User: What surface does this nanobody cover on its target, an anti-sigma factor antagonist from Cyanophyceae?

Target: MELLILTPATQESYGQPPTTITLPMTRLDSTQVTGFKQQYEAQVAGQACHLGIDLSRVEFLDSAGLGALVACHKHVRALGGQMGLIAPRNVILRLLQMTSLDKVLMVYASSEDFANNVGT

Starting binder: QVQLQESGGGLVQAGGSLRLSCAASGSISSINSMDWDRQAPGKQRELVATITSGGSTDYADSVKGRFTISRDNAKNTVYLQMNSLKPEDTAVYYCNAVILLGLGRLRAYWGQGTQVTVSS

This is the structural model for those sequences.
Amino acid sequence: MELLILTPATQESYGQPPTTITLPMTRLDSTQVTGFKQQYEAQVAGQACHLGIDLSRVEFLDSAGLGALVACHKHVRALGGQMGLIAPRNVILRLLQMTSLDKVLMVYASSEDFANNVGT
Amino acid sequence: QVQLQESGGGLVQAGGSLRLSCAASGSISSINSMDWDRQAPGKQRELVATITSGGSTDYADSVKGRFTISRDNAKNTVYLQMNSLKPEDTAVYYCNAVILLGLGRLRAYWGQGTQVTVSS
């Protein structure tokens, strides 16, 4: 048996299912960013994957929180994946738009919309 | 892009009624939610009413039973019927919309506001 079923070795995460983390906190600020970092690093485990961050419970986001989201984006991109934000409340969505971070951090209505459309 | 046009504000005596309208135009695939905020002089902006694409509504406690939010999907318009108006309802009322774009993406838009003044 020398017929090898070759799994493509790629730096892209197109063949891996997108993964979603739901943030449990209502405030993503300086007190919460370390826990957030530990959570997304554990989830990606040094592997390329598309990562969705569900913000539906987050009510407040300051400059430390925004910086943590950007750091997560850079981490996922360095591994060959793409990051998305999922279901932010209106006030958070407006903040992302006023800071122009929505042009870097793509925002989706649901985890299903993220999973179906990331990377396309 | 999407533009929001508020109308229907004005001067009214206490106990009277007004109906605010907010029409959304431009490149709209669907409206995910619309809401009304208000800001009285020297006060923080507060959410007044919200309506989702599925028709679910929510209201601030201060307006429950007096205000009704509704929508006309064919016209991409949301209405705020304000009955039994009180002087403390005096404020600039702002329309906000969260638009569902293609590929499951979200974007927020907001209007310039319309003045409501309730005299005793």

Reply: It covers the target's helix around Asn90, Leu93, Arg94 and Gln97, the stretch from Met106 to Ala109, and Asn117 on a later helix. The binder's CDR3 makes most of the contacts. Numbering is sequential along each chain, not by an antibody scheme. However plausible, the structures and binding effects here are predictions, not measurements.

User: Call the best design so far the parent. Tighter or looser binding after Asp58Glu and Leu103Pro?

Reply: Looser, by prediction. Position 58 in CDR2 has no steady target contact either way. In CDR3, Pro103 still rests against the target's Asn117 but loses leucine's backbone hydrogen bond, perhaps because proline lacks an amide hydrogen. The binder's Leu106 gains contact with Leu93, but its links to Asn90, Arg94 and Ala109 through Asp35, Asp37 and Gly104 disappear.

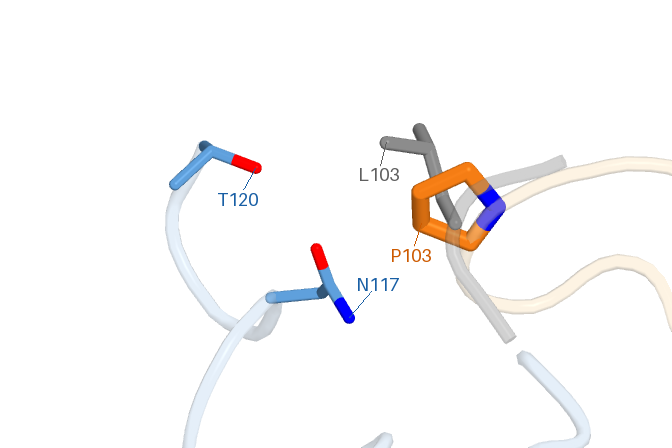
Leu103Pro near the target's Asn117 and Thr120, with the old side chain gray, the new one orange and target residues blue. The close-ups each come from a single predicted structure, whose polar contacts are dashed; the description keeps to bonds found in a majority of the models.

User: I'm considering ordering the CDR3 mutant Arg107Glu. Does it bind better or worse than the parent?

Reply: Far worse, as modelled, with no reliable pose. Arg107 lies against the target's Gln97 and forms a salt bridge with its Asp102. Reversing the charge forfeits that pairing, which may matter in this parent.

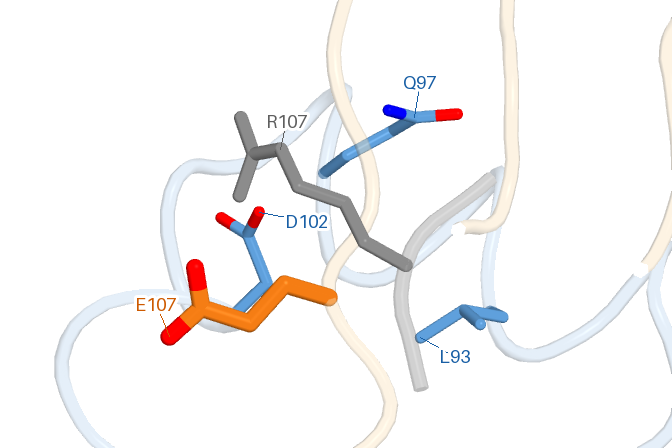
Arg107Glu with the target's Leu93, Gln97 and Asp102.

User: Were the binder to carry Leu103Ile and Arg105Leu, how would it fare?

Reply: Likely far worse than the parent; no convincing complex emerges. Isoleucine branches next to the backbone that bonds to the target's Asn117, while leucine replaces a long, charged side chain lying on its Met106 and Tyr108. Either could be responsible.

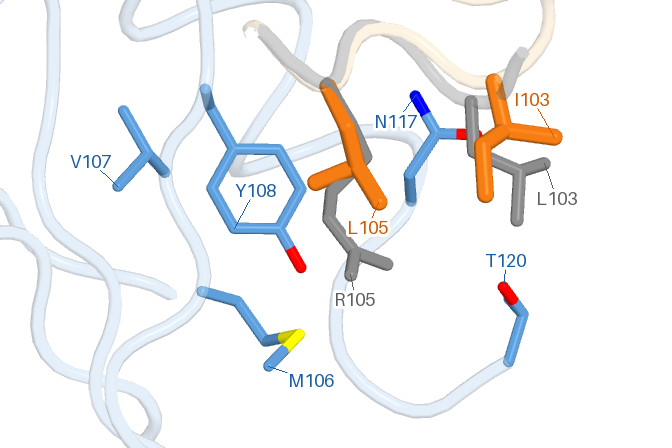
Arg105Leu and Leu103Ile with the target's Met106, Tyr108 and Asn117.

User: True or false: the Gly104Ser, Arg107Lys mutant binds less tightly than the parent.

Reply: True, it is predicted to bind far less tightly, and its placement is uncertain. Lysine keeps the charge facing the target's Asp102, though with shorter reach. Gly104 hydrogen-bonds backbone to backbone with the target's Ala109, possibly in a geometry that a side chain would disturb.

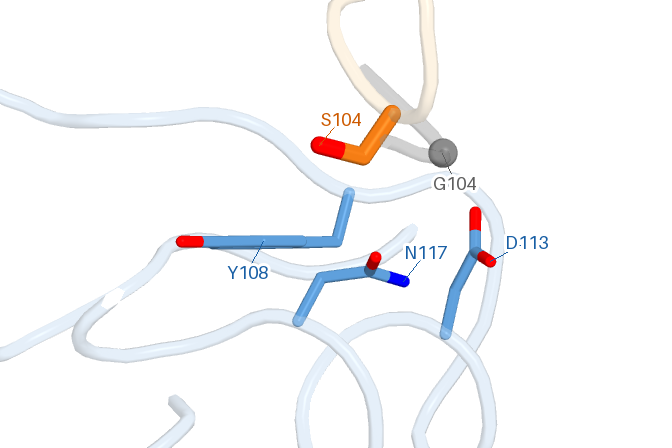
Gly104Ser with the target's Tyr108, Asp113 and Asn117.

User: What is the net effect of Gly104Asp with Leu106Tyr?

Reply: A large computed loss, without a dependable pose. The binder's Leu106 pairs its backbone with the target's Val107 and nestles against Tyr108 and Ala109. Tyrosine might crowd that spot, while Asp104 would put an acid near the target's Asp113.

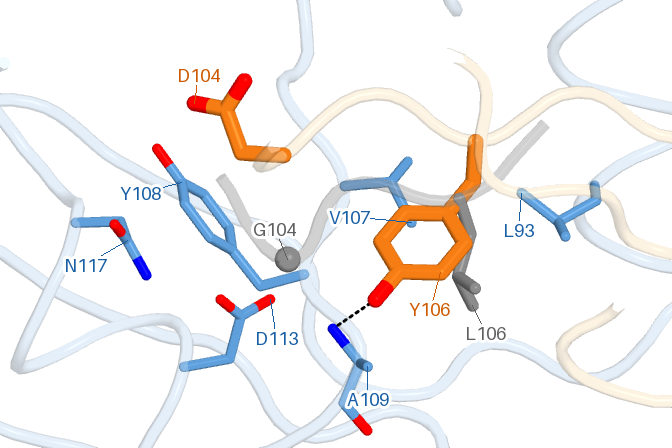
Leu106Tyr and Gly104Asp with the target's Val107, Tyr108, Ala109 and Asp113.

User: Tighter or looser after Leu106Phe alone?

Reply: Much looser in the prediction, which finds no trustworthy pose. Phenylalanine is hydrophobic like leucine, so the likely problem is shape: a rigid ring may not fit against the target's Tyr108 and Ala109 while the backbone stays paired.

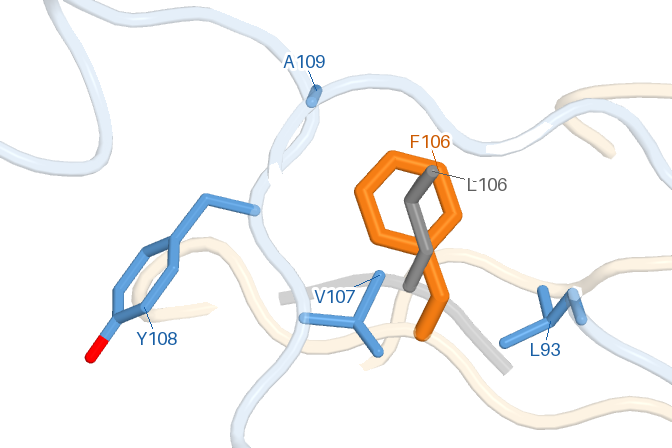
Leu106Phe with the target's Leu93, Val107, Tyr108 and Ala109.

User: Suppose I order Ala108Ser, also in CDR3. Better or worse?

Reply: Far worse; predicted binding drops and the pose is unresolved. Ala108 touches the target's Leu93 and makes a backbone hydrogen bond to Gln97. A hydroxyl probably suits that greasy leucine poorly.

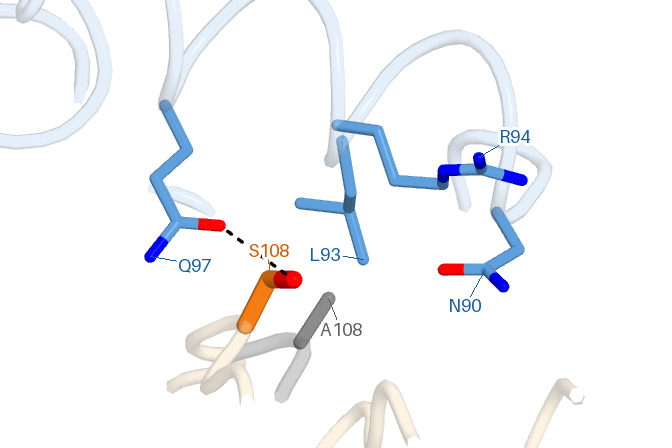
Ala108Ser with the target's Asn90, Leu93, Arg94 and Gln97.

User: How would a binder carrying Asp35Tyr and Arg107Pro fare?

Reply: Likely far worse, with no credible docking. Asp35 in CDR1 hydrogen-bonds to the target's Asn90, and tyrosine is much bulkier. Proline removes the charge that pairs with the target's Asp102 and constrains CDR3. Their effects can't be separated.

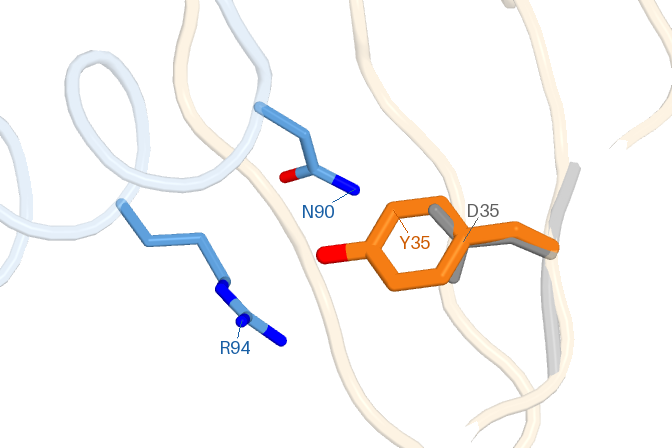
Asp35Tyr, laid onto the parent's pose, with the target's Asn90 and Arg94.

User: True or false: Arg105Lys with Leu106Ile loosens binding.

Reply: False; predicted binding is roughly equal, and the parent stays. Lys105 lies on the target's Met106 and Tyr108 as arginine does. Ile106 keeps the backbone bond and leucine's neighbours, adding packing against Leu93 and Val107. A long basic residue followed by an aliphatic one seems sufficient here.

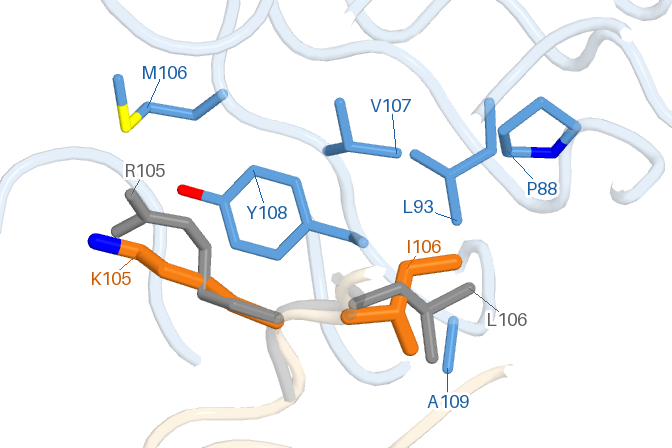
Leu106Ile and Arg105Lys with the target's Leu93, Met106, Val107, Tyr108 and Ala109.

User: What is the net effect of Leu100Val in CDR3?

Reply: A net gain in predicted binding, so this mutant becomes the parent. Leucine only grazes the target's Ala109, whereas valine settles against it, suggesting that the compact side chain fits better. The binder's Leu106 also reaches Leu93, though its framework Trp110 loses contact with Met98.

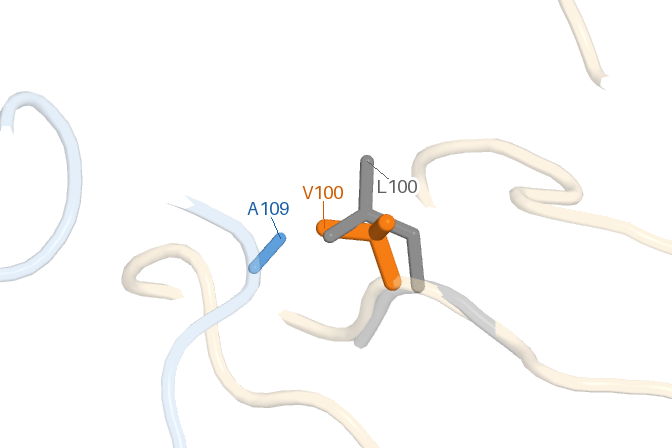
Leu100Val beside the target's Ala109.

User: Tighter or looser after Leu103Gly and Ala108Leu?

Reply: Looser than the new parent, by prediction. Gly103 keeps the backbone bond to the target's Asn117 but no longer packs against it. Leu108 retains alanine's contacts and adds the target's Arg94. The lost packing or a floppier loop may outweigh that addition.

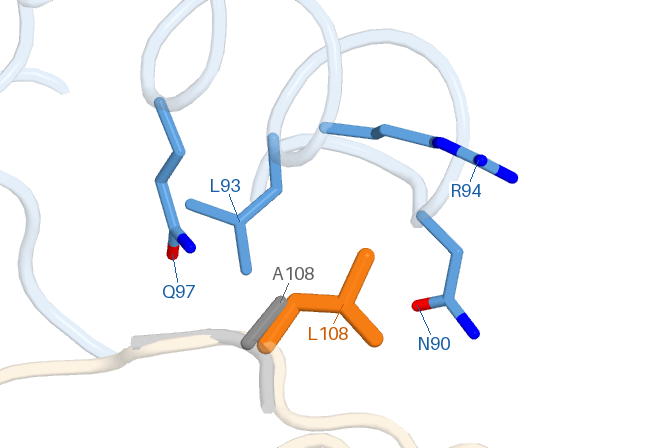
Ala108Leu with the target's Asn90, Leu93, Arg94 and Gln97.

User: If I order Val98Thr with Gly104Glu, should I expect better or worse binding?

Reply: Expect far worse; the model cannot place it reliably. Val98 in CDR3 sits against the target's Asn90 and Leu93, and threonine makes that contact more polar. Glutamate replaces the backbone-pairing glycine with an acid near the target's Asp113. Both could hurt.

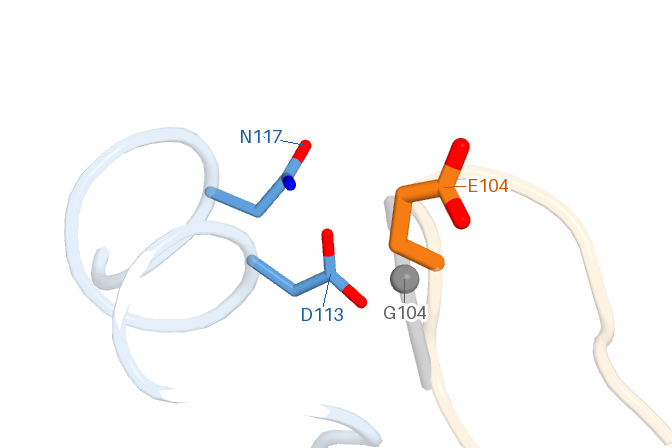
Gly104Glu with the target's Asp113 and Asn117.

User: Were it to carry Val98Ile and Gly104Ala instead?

Reply: Likely far worse, with no settled pose. Each mutation adds just one carbon, so the fit may be tight against the target's Leu93, at the backbone pairing with its Ala109, or both.

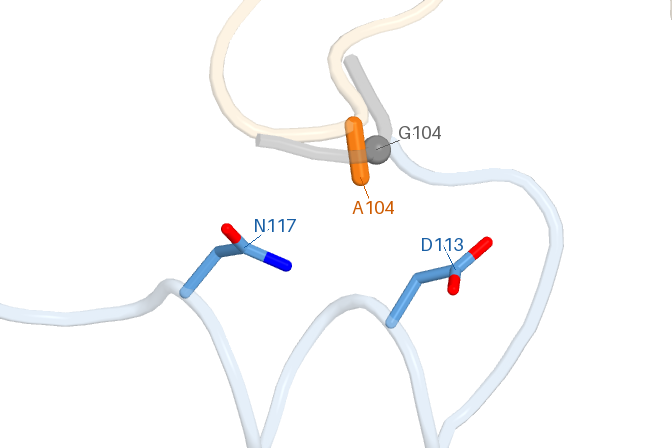
Gly104Ala with the target's Asp113 and Asn117.

User: True or false: Leu103Gly with Gly104Ser binds less tightly.

Reply: True, far less tightly as computed, and the pose is unreliable. This strips the side chain lying on the target's Asn117 and moves the glycine one position earlier. Every Gly104 replacement so far fares badly, suggesting a need for glycine, though each comes with a second mutation.

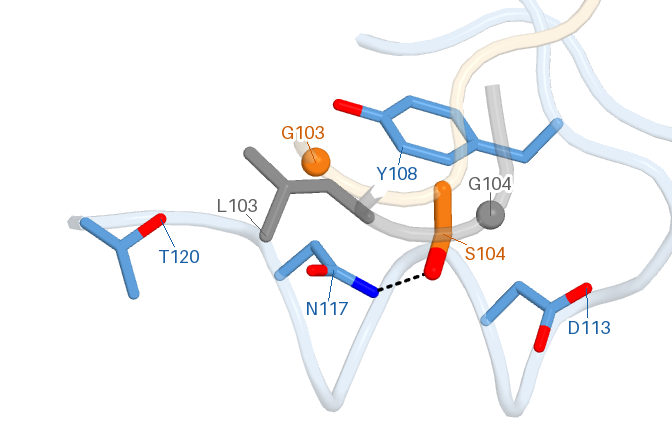
Gly104Ser and Leu103Gly with the target's Tyr108, Asp113 and Asn117.

User: What is the net effect of Asp35His with Ala108Leu?

Reply: A predicted net gain, and both mutations carry forward. In the Val100 parent, Asp35 forms a salt bridge with the target's Arg94; histidine instead hydrogen-bonds to Asn90 and packs against it. Leu108 keeps its Leu93 and Gln97 contacts and extends to Arg94. Fuller coverage of this helix may explain the gain, but neither mutation can be credited alone.

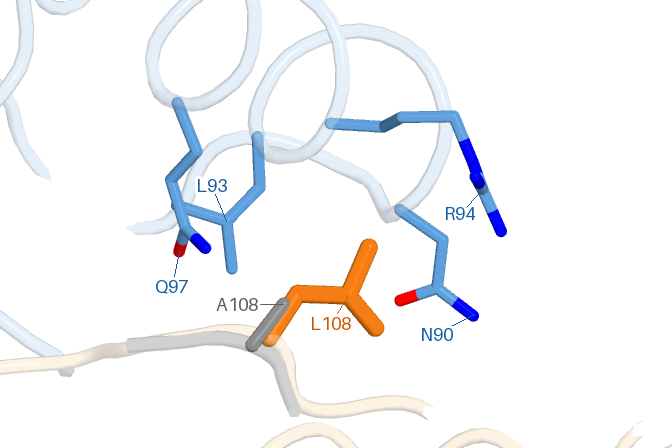
Ala108Leu with the target's Asn90, Leu93, Arg94 and Gln97.

User: Tighter or looser after Val100Pro and Leu103Asp?

Reply: Much looser, the prediction says, with no clear bound arrangement. Proline could distort CDR3 where valine meets the target's Ala109, and aspartate offers charge where leucine provides nonpolar packing against its Asn117.

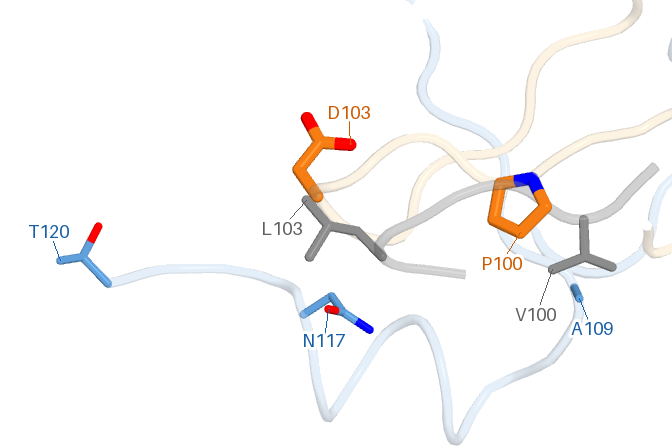
Leu103Asp and Val100Pro with the target's Ala109, Asn117 and Thr120.

User: I'm weighing an order for Ser29Val with Arg107Glu. Better or worse than the parent?

Reply: Better; predicted binding improves, making this the parent. Position 29 in CDR1 has no steady target contact before or after, and Glu107 gives up arginine's contacts with the target's Gln97 and Asp102. Elsewhere, the binder's Asn96 and Trp110 gain hydrogen bonds to Asn90 and Gln97, and its Arg45 no longer sits near the like-charged Arg94, though Leu106 leaves Leu93.

Arg107Glu alone fares far worse in the starting binder, so its effect apparently depends on the surrounding sequence. The contacts don't explain why.

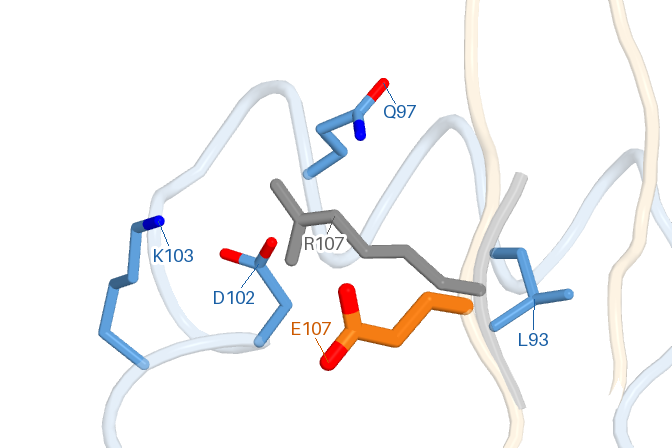
Arg107Glu with the target's Leu93, Gln97, Asp102 and Lys103.

User: How would the binder fare with His35Asp and Leu103Gly?

Reply: Likely far worse. Asp35 regains the salt bridge with the target's Arg94 but abandons Asn90. The binder's Asn96 and Val98 also lose Asn90, although Ser33 picks it up. Gly103 lets go of Asn117, merely brushing Tyr108 and Asp113, and Val100 comes off Ala109. The salt bridge seems poor compensation for loosening both ends of the site.

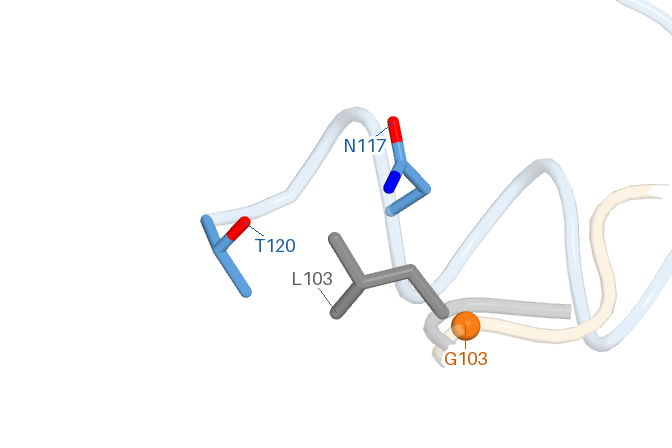
Leu103Gly with the target's Asn117 and Thr120.

User: True or false: Asn96Thr with Val100Trp binds less tightly.

Reply: True, far less tightly by prediction, and no firm pose appears. Asn96 in CDR3 hydrogen-bonds to the target's Asn90 and Arg94, which the shorter threonine may not manage. Tryptophan may be too large where valine fits against Ala109.

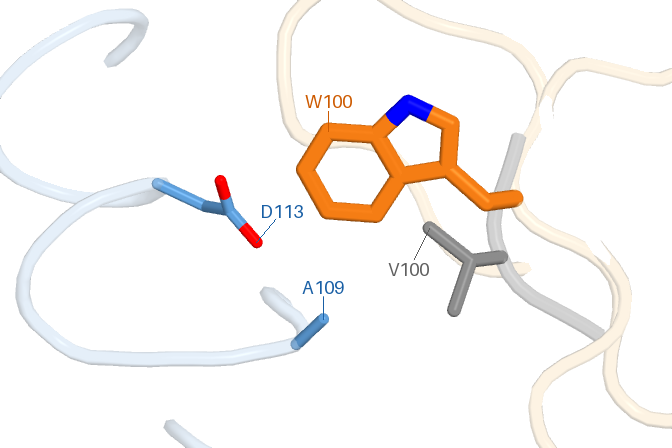
Val100Trp with the target's Ala109 and Asp113.

User: Which design is best overall?

Reply: The one carrying Ser29Val, Asp35His, Leu100Val, Arg107Glu and Ala108Leu. It is predicted to bind far better than the start, with a confidently modelled interface.

Its sequence: QVQLQESGGGLVQAGGSLRLSCAASGSIVSINSMHWDRQAPGKQRELVATITSGGSTDYADSVKGRFTISRDNAKNTVYLQMNSLKPEDTAVYYCNAVIVLGLGRLELYWGQGTQVTVSS

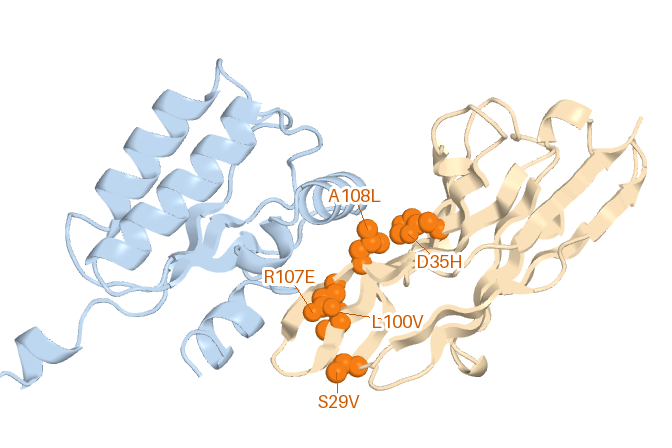
The whole final complex, with the target pale blue, the binder pale orange and side chains that differ from the start as orange spheres.

User: So what does this target want from a binder?

Reply: The predictions favor a grip on two patches. On the target's helix, Asn90 and Arg94 take polar partners: the binder's His35 and Asn96, plus a salt bridge from framework Asp37 to Arg94. Leu93 takes aliphatic packing from Val98 and Leu108, while Gln97 hydrogen-bonds with Trp110 and the Leu108 backbone.

Along the target's Met106 to Ala109, they favor backbone pairing through the binder's Gly104 and Leu106, with a long basic side chain at 105 and leucine or isoleucine at 106. Compact Val100 suits the target's Ala109, and Leu103 suits its Asn117.

They disfavor an aromatic ring at binder position 106 and serine at 108. Paired mutations also argue, less directly, against replacing Gly104, Leu103 or Val98, or putting proline or tryptophan at 100. The charge at 107 is best judged afresh in each parent.